The target was a DUF167 domain-containing protein from a Thermoprotei archaeon.

Target sequence: MRPESEKVLEKSLEETPRGTRVRIVVRCEKPVEKLVVEGGELVYLTPEPAIHGRANAALKKFLLKIGFPEHQVSIVHGTRSRVKVVEIKNAGKEQVLEKLLKSLKEISHNI

Starting nanobody, numbered sequentially along the chain: EVQLVESGGGLVQAGGSLRLSCVASGITISNKPMAWYRQPPGNERDWVATISSSRTYYADSVKGRFTVSRDNAKNTLYLQMNSLEPEDTATYYCWDSPNSIWGQGTLVTVSS

Predicted complex (target, then binder):
Amino acid sequence: MRPESEKVLEKSLEETPRGTRVRIVVRCEKPVEKLVVEGGELVYLTPEPAIHGRANAALKKFLLKIGFPEHQVSIVHGTRSRVKVVEIKNAGKEQVLEKLLKSLKEISHNI
Amino acid sequence: EVQLVESGGGLVQAGGSLRLSCVASGITISNKPMAWYRQPPGNERDWVATISSSRTYYADSVKGRFTVSRDNAKNTLYLQMNSLEPEDTATYYCWDSPNSIWGQGTLVTVSS
Repeated sequence: MRPESEKVLEKSLEETPRGTRVRIVVRCEKPVEKLVVEGGELVYLTPEPAIHGRANAALKKFLLKIGFPEHQVSIVHGTRSRVKVVEIKNAGKEQVLEKLLKSLKEISHNI
Repeated sequence: EVQLVESGGGLVQAGGSLRLSCVASGITISNKPMAWYRQPPGNERDWVATISSSRTYYADSVKGRFTVSRDNAKNTLYLQMNSLEPEDTATYYCWDSPNSIWGQGTLVTVSS
């Protein structure tokens, strides 16, 4: 049996001929920047305000930091919505899953 | 290469003040969230404070005593710590999540 977080990640990922698409729910004005699994969704928490340009920029910089080069990453749907689809070119589903799963485990639970 | 270098720690009496600095290189801190964490001896790292483009956030244990700020021209993050208590004793780290390299930190020791 897979952990619940891995199951949610797999459901949030769709491999395509050009790479992998990731469905992410963005929640703004949170005190810590991180990925979580909440309510069966992959959720990105950001301290940035709910102004889409800032939240989108924060998300793209976050993905760069976990190992996805900026030129491979684009928000292909939902640029003005809390539910976004991000395309990561030239990356397979398993590679993307591994990096996202590592990020889910990184931050202290004492918040 | 990304580096975050903390400084300004030391030994201080309870009720005293310190200002910590974090100089960043290899990244720009001005347009993304930055945070302070601390690790008390023998314990896990705890979140302390965050600064975003629009506001600051604080753990309940430090609200009213600590102030996070940054100087974008110097690419430097600050933590002003006032009214220090022995429970504030920890190694303090600045943080640029995720997958960020933790630096050496700067040790703050608060004596009674």

All structures and changes in binding described here were predicted, not measured.

In the first step, changing binder proline 98 to tyrosine improved predicted binding. In CDR3, Pro98 had rested against target Phe62 and Lys65, whereas Tyr98 lay on the helical residues Ala58 and Lys61. The binder shifted, and its Asp96 lost a salt bridge to target Lys65, a cost the broad aromatic ring may have repaid. This variant became the template, the best design so far and the basis for further replacements.

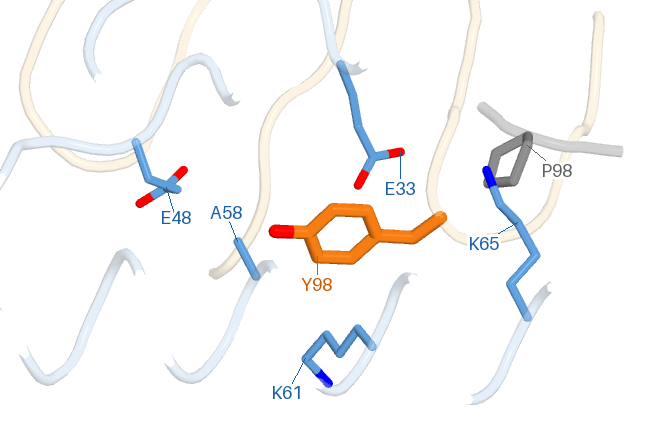
Proline 98 to tyrosine, with the old binder laid onto the new pose, the old side chain gray, the new one orange, and target residues including Ala58, Lys61 and Lys65 blue. These views use one predicted model apiece and draw its polar contacts as dashes; the discussion ignores those that don't recur across predictions.

Asparagine 31 to aspartate with lysine 32 to arginine, both in CDR1, amounted to a predicted upgrade, and both entered the template. Position 31 kept its backbone hydrogen bond to target Arg54, while position 32, which had only brushed target Glu48, now brushed Arg54 too. An acid near Arg54 may have helped, but the contacts explained little and neither replacement was tested alone.

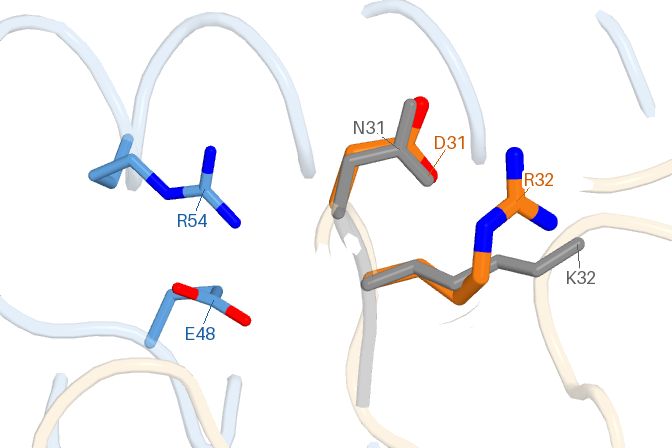
Asparagine 31 to aspartate and lysine 32 to arginine, beside target Glu48 and Arg54.

When aspartate 31 to glutamate, serine 53 to arginine and serine 54 to lysine were together set against the template, the predicted advantage lay heavily with the template. In CDR2, Ser53 had hydrogen-bonded to target Glu48 and Ser54 had touched Pro49. The variant could not be placed reliably. Long basic side chains may have been too bulky here, despite the acidic target residues nearby.

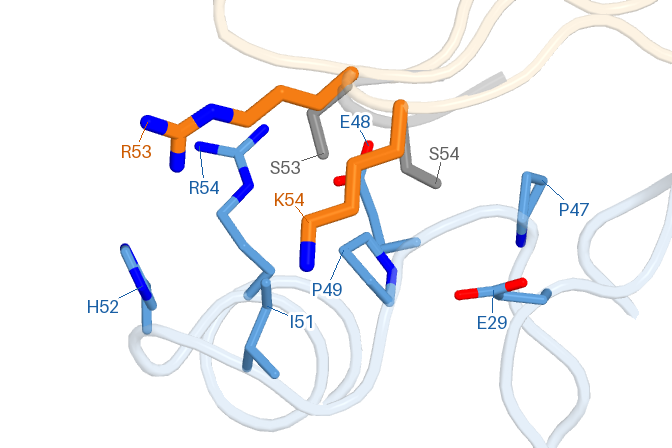
Serine 53 to arginine and serine 54 to lysine, overlaid on the earlier pose near target Glu29, Glu48 and Pro49.

Serine 52 to threonine, serine 53 to valine and serine 97 to threonine probably improved binding greatly, according to the prediction, and all were carried into the template. The pose moved, and in CDR2 Thr52 traded a hydrogen bond to the backbone of target Pro47 for one to Glu29, packing against both residues. Val53 gave up the serine's bond to target Glu48 and covered Pro49, a suitably nonpolar partner. Binder Ser54 and Tyr57 also gained hydrogen bonds to Glu29.

In CDR3, Thr97 lost a hydrogen bond to target Glu33 but kept its packing there and its backbone bond to Lys65. The network around Glu29 was a plausible source of the gain, though no single replacement could be credited.

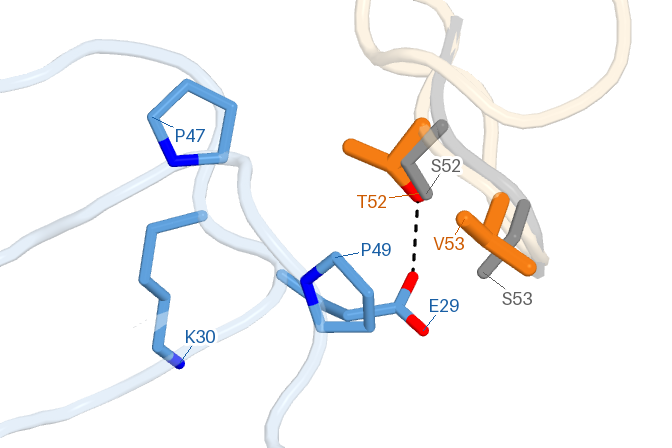
Serine 52 to threonine and serine 53 to valine, with the old binder laid onto the new pose near target Glu29, Pro47 and Pro49.

It seemed that proline 33 to glycine, threonine 97 to glutamate and tyrosine 98 to leucine were together highly unfavorable to modelled binding. Binder Pro33 had sat against target Pro47 and Glu48, Thr97 against Glu33, and Tyr98 against Ala57, Ala58 and Lys61. No dependable pose emerged. Glycine may have loosened CDR1, glutamate may have been repelled by Glu33, and leucine offered the helix less surface.

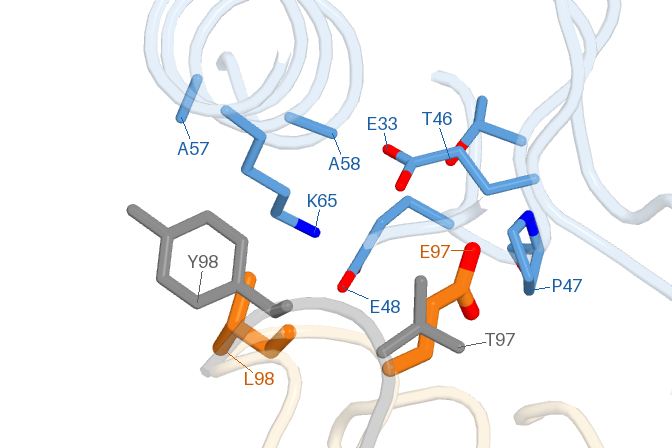
Threonine 97 to glutamate and tyrosine 98 to leucine, overlaid on the earlier pose near target Glu33, Ala57, Ala58 and Lys65.

When threonine 52 to lysine was introduced alone, predicted binding weakened sharply. Thr52 had fitted against target Glu29 and Pro47, hydrogen-bonding to the former. Lysine could in principle pair with the glutamate, but the variant had no convincing pose, which suggested that the space was too tight for a long side chain.

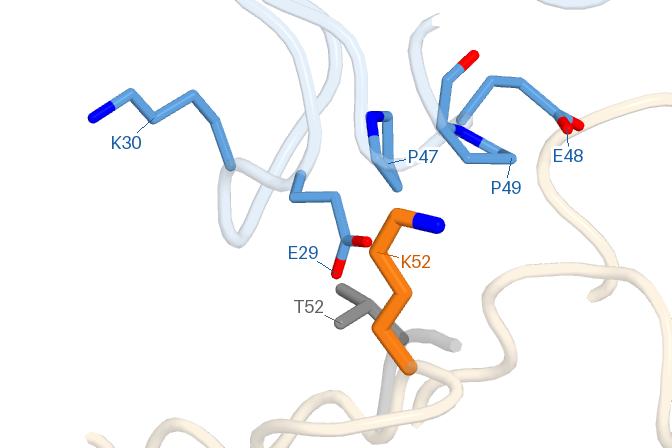
Threonine 52 to lysine, overlaid on the earlier pose near target Glu29 and Pro47.

The next step, threonine 52 to asparagine with tyrosine 98 to arginine, counted as a large downgrade in computed binding. Asn52 only grazed target Glu29 and Pro47, and its neighbors Val53 and Ser54 lost their holds on Pro49 and Glu29. Arg98 exchanged the ring's packing on the helix for a salt bridge to target Glu48 and a backbone hydrogen bond to Lys61, but came near the equally positive Arg54. The new polar contacts apparently could not offset the losses in both loops.

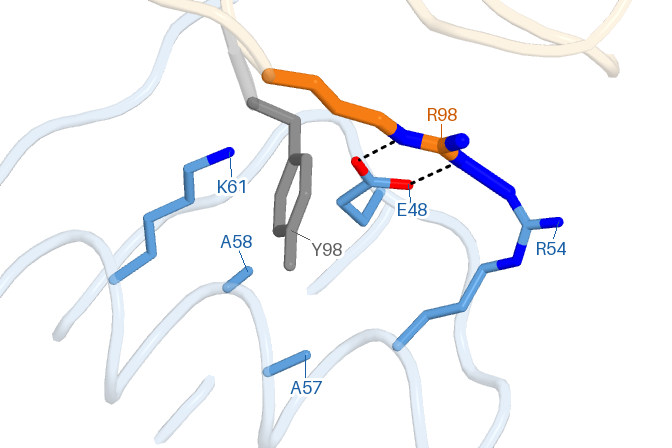
Tyrosine 98 to arginine, among target Glu48, Arg54, Ala57, Ala58 and Lys61.

Valine 53 to isoleucine with tyrosine 57 to glycine, compared with the template, left the template far ahead in predicted binding. Val53 had contacted target Pro49, while Tyr57 in CDR2 had lain across Lys30 and Pro31 and hydrogen-bonded to the backbone of Glu29. The variant's position was uncertain. Removing a whole ring looked more damaging than adding a carbon, but the effects were not separated.

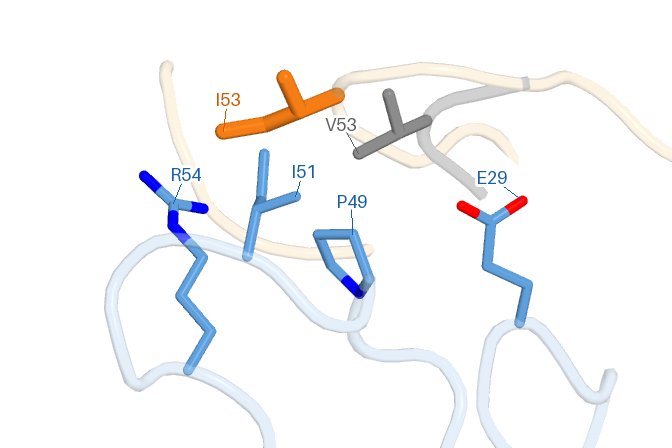
Valine 53 to isoleucine, near target Glu29, Pro49, Ile51 and Arg54.

Serine 54 to methionine probably made no real difference to binding as modelled, and the template kept serine. Met54 retained the backbone hydrogen bond to target Glu29 and packed against that residue in place of the hydroxyl's bond. The exchange appeared about even, so this position could evidently accommodate a longer neutral side chain.

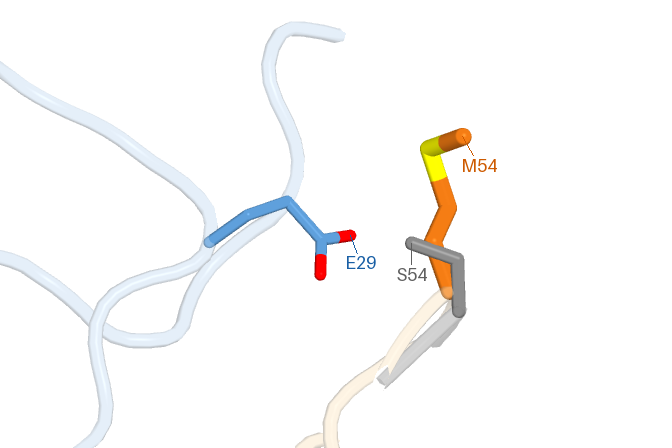
Serine 54 to methionine, beside target Glu29.

Placed in the template, proline 33 to isoleucine and tyrosine 98 to glutamine appeared very unfavorable to predicted binding. They removed the rings that had met target Pro47 and Glu48 in the loop and Ala57, Ala58 and Lys61 in the helix. No trustworthy complex was obtained. Isoleucine lacks proline's backbone constraint and glutamine lacks tyrosine's broad face, and either could have mattered.

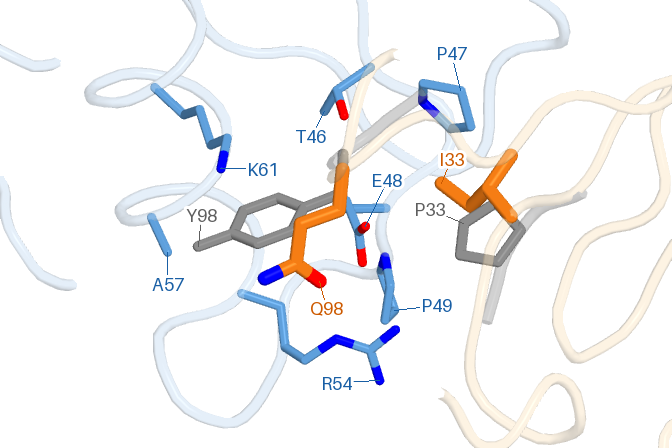
Proline 33 to isoleucine and tyrosine 98 to glutamine, overlaid on the earlier pose near target Pro47, Glu48, Ala57 and Lys61.

With arginine 55 to lysine and serine 100 to asparagine introduced, binding was predicted to weaken. Position 55 made only glancing contact with target Glu29 either way. In CDR3, Asn100 lost the serine's hydrogen bond to target Lys65 and found no stable partner, and the backbone bond from binder Thr97 to Lys65 went too. That pointed to position 100 without isolating it.

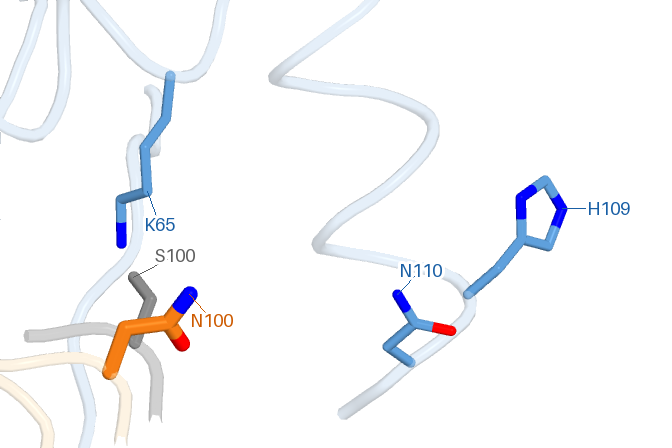
Serine 100 to asparagine, near target Lys65, His109 and Asn110.

Valine 53 to aspartate, tyrosine 57 to leucine and asparagine 99 to lysine added up to a steep downgrade in expected binding. Without a reliable pose, the reasons could only be inferred. Aspartate put a charge where valine had covered target Pro49, and leucine removed the ring lying on Lys30 and Pro31. Lysine added a positive charge where Asn99 had skimmed target Lys61.

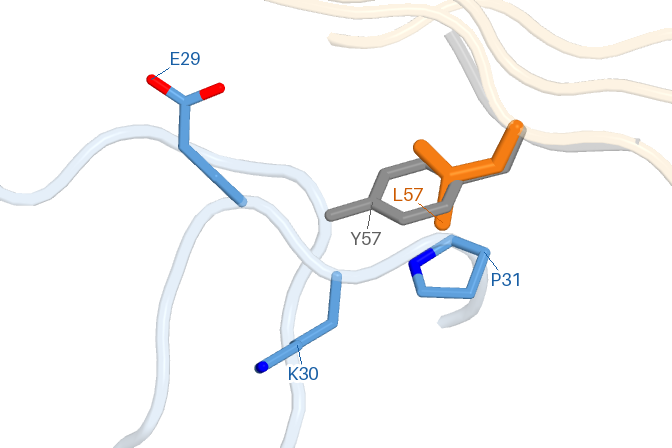
Tyrosine 57 to leucine, overlaid on the earlier pose near target Glu29, Lys30 and Pro31.

Serine 100 to isoleucine, weighed against the template, gave the template a wide predicted advantage. Ile100 packed against target Lys65, but its side chain could not hydrogen-bond as serine's had. Binder Thr97 also lost its backbone bond to Lys65 and its contact with Glu33. As with asparagine, a larger residue seemed to disturb the neighboring part of CDR3.

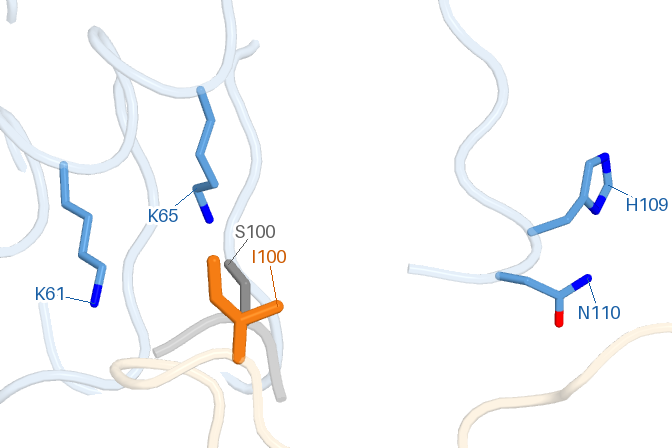
Serine 100 to isoleucine, near target Lys61, Lys65, His109 and Asn110.

Aspartate 31 to asparagine, proline 33 to phenylalanine and threonine 52 to glycine probably impaired binding severely, going by the prediction. The variant settled into no clear pose. Asn31 had earlier made the same backbone bond to target Arg54 as aspartate, so suspicion fell more on the others. Phenylalanine may have crowded target Pro47 and Glu48, and glycine had no side chain to offer Glu29.

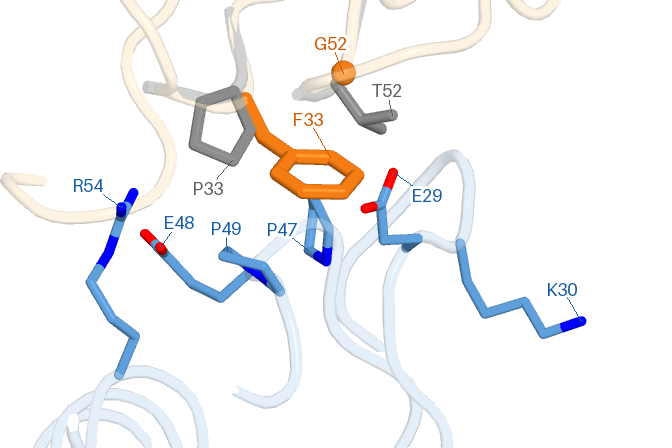
Proline 33 to phenylalanine and threonine 52 to glycine, overlaid on the earlier pose near target Glu29, Pro47 and Glu48.

It seemed that aspartate 31 to lysine, tyrosine 57 to lysine and tyrosine 98 to phenylalanine were jointly very unfavorable to computed binding. The new lysines replaced residues that had contacted target Arg54 and Lys30, respectively, making charge repulsion plausible. Phenylalanine kept the ring that had lain on the helix, but with no credible pose and other replacements present, the value of the Tyr98 hydroxyl stayed unknown.

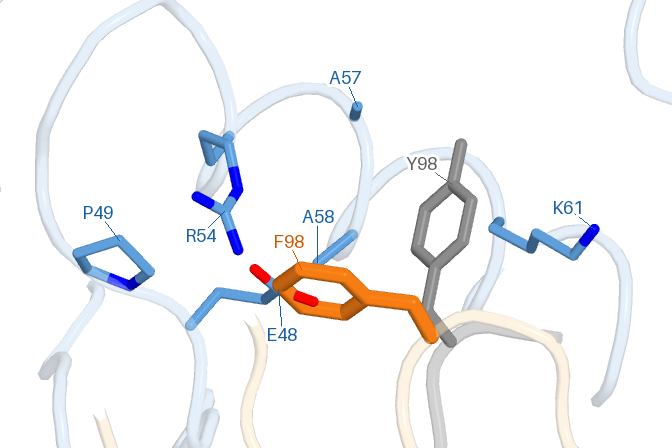
Tyrosine 98 to phenylalanine, overlaid on the earlier pose near target Ala57, Ala58 and Lys61.

When arginine 55 to asparagine was introduced, predicted binding stayed about the same, and the template kept arginine. Both side chains scarcely reached target Glu29, consistent with a peripheral position. Binder Ser54 lost its side-chain bond to Glu29 and Tyr57 its packing on target Lys30, at no evident cost.

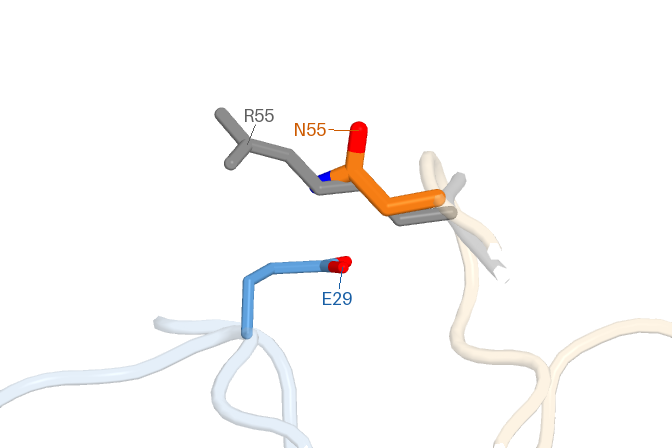
Arginine 55 to asparagine, beside target Glu29.

Tyrosine 57 to arginine with serine 100 to aspartate represented a major downgrade in predicted binding. Arginine brought a positive charge to where the ring had rested on target Lys30 and Pro31. Aspartate might have paired with target Lys65, the serine's hydrogen-bond partner, but the complex could not be modelled with confidence and the loss could not be assigned to either replacement.

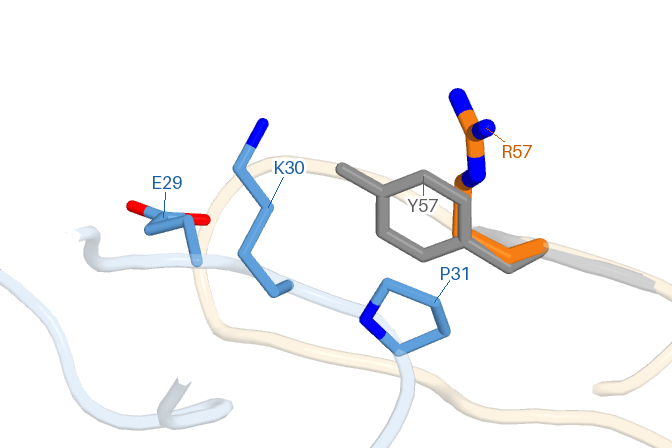
Tyrosine 57 to arginine, overlaid on the earlier pose near target Glu29, Lys30 and Pro31.

The best design overall was the template from the fourth step: EVQLVESGGGLVQAGGSLRLSCVASGITISDRPMAWYRQPPGNERDWVATITVSRTYYADSVKGRFTVSRDNAKNTLYLQMNSLEPEDTATYYCWDTYNSIWGQGTLVTVSS

It differed from the start by Asp31, Arg32, Thr52, Val53, Thr97 and Tyr98. It was predicted to bind far better than the starting nanobody, with moderate confidence in the modelled interface.

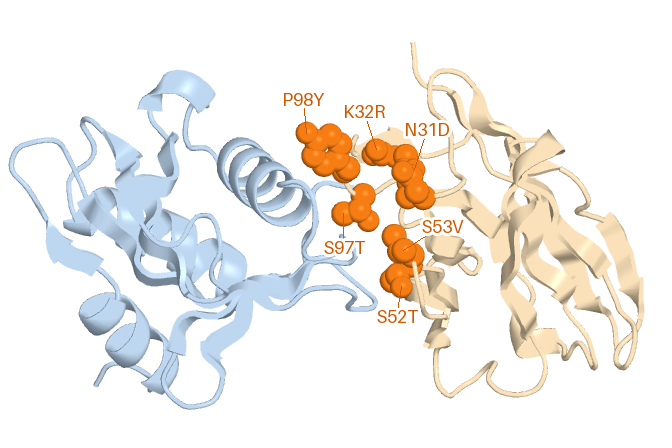
The whole final complex, with the target pale blue, the binder pale orange and the side chains that differ from the start as orange spheres.

The predictions favored a binder that held the target's loops with compact side chains and aromatic rings. In CDR2, that meant a small hydrogen-bonding residue at 52 for target Glu29, a small nonpolar one at 53 for Pro49, and tyrosine at 57 across Lys30 and Pro31. Binder Trp47 and Thr50, never varied, also lay on target Pro31. In CDR1, Pro33 met target Pro47 and Glu48, and the backbone of Asp31 bonded to Arg54. In CDR3, the predictions favored tyrosine at 98 on the helix at Ala57, Ala58 and Lys61, with the small hydroxyl side chain of Ser100 and the backbone of Thr97 holding target Lys65.

Binder positions 54 and 55 tolerated methionine and asparagine, respectively, without predicted gain. The clearest things to avoid were lysine at 52 and isoleucine at 100, each tested alone. Every variant that gave up Pro33, Tyr57 or Tyr98 also fared far worse, though always alongside other replacements. The same held for every variant that put a charge at a packing position, even with an opposite charge nearby on the target, so the predictions appeared to favor close fit over added charge pairs.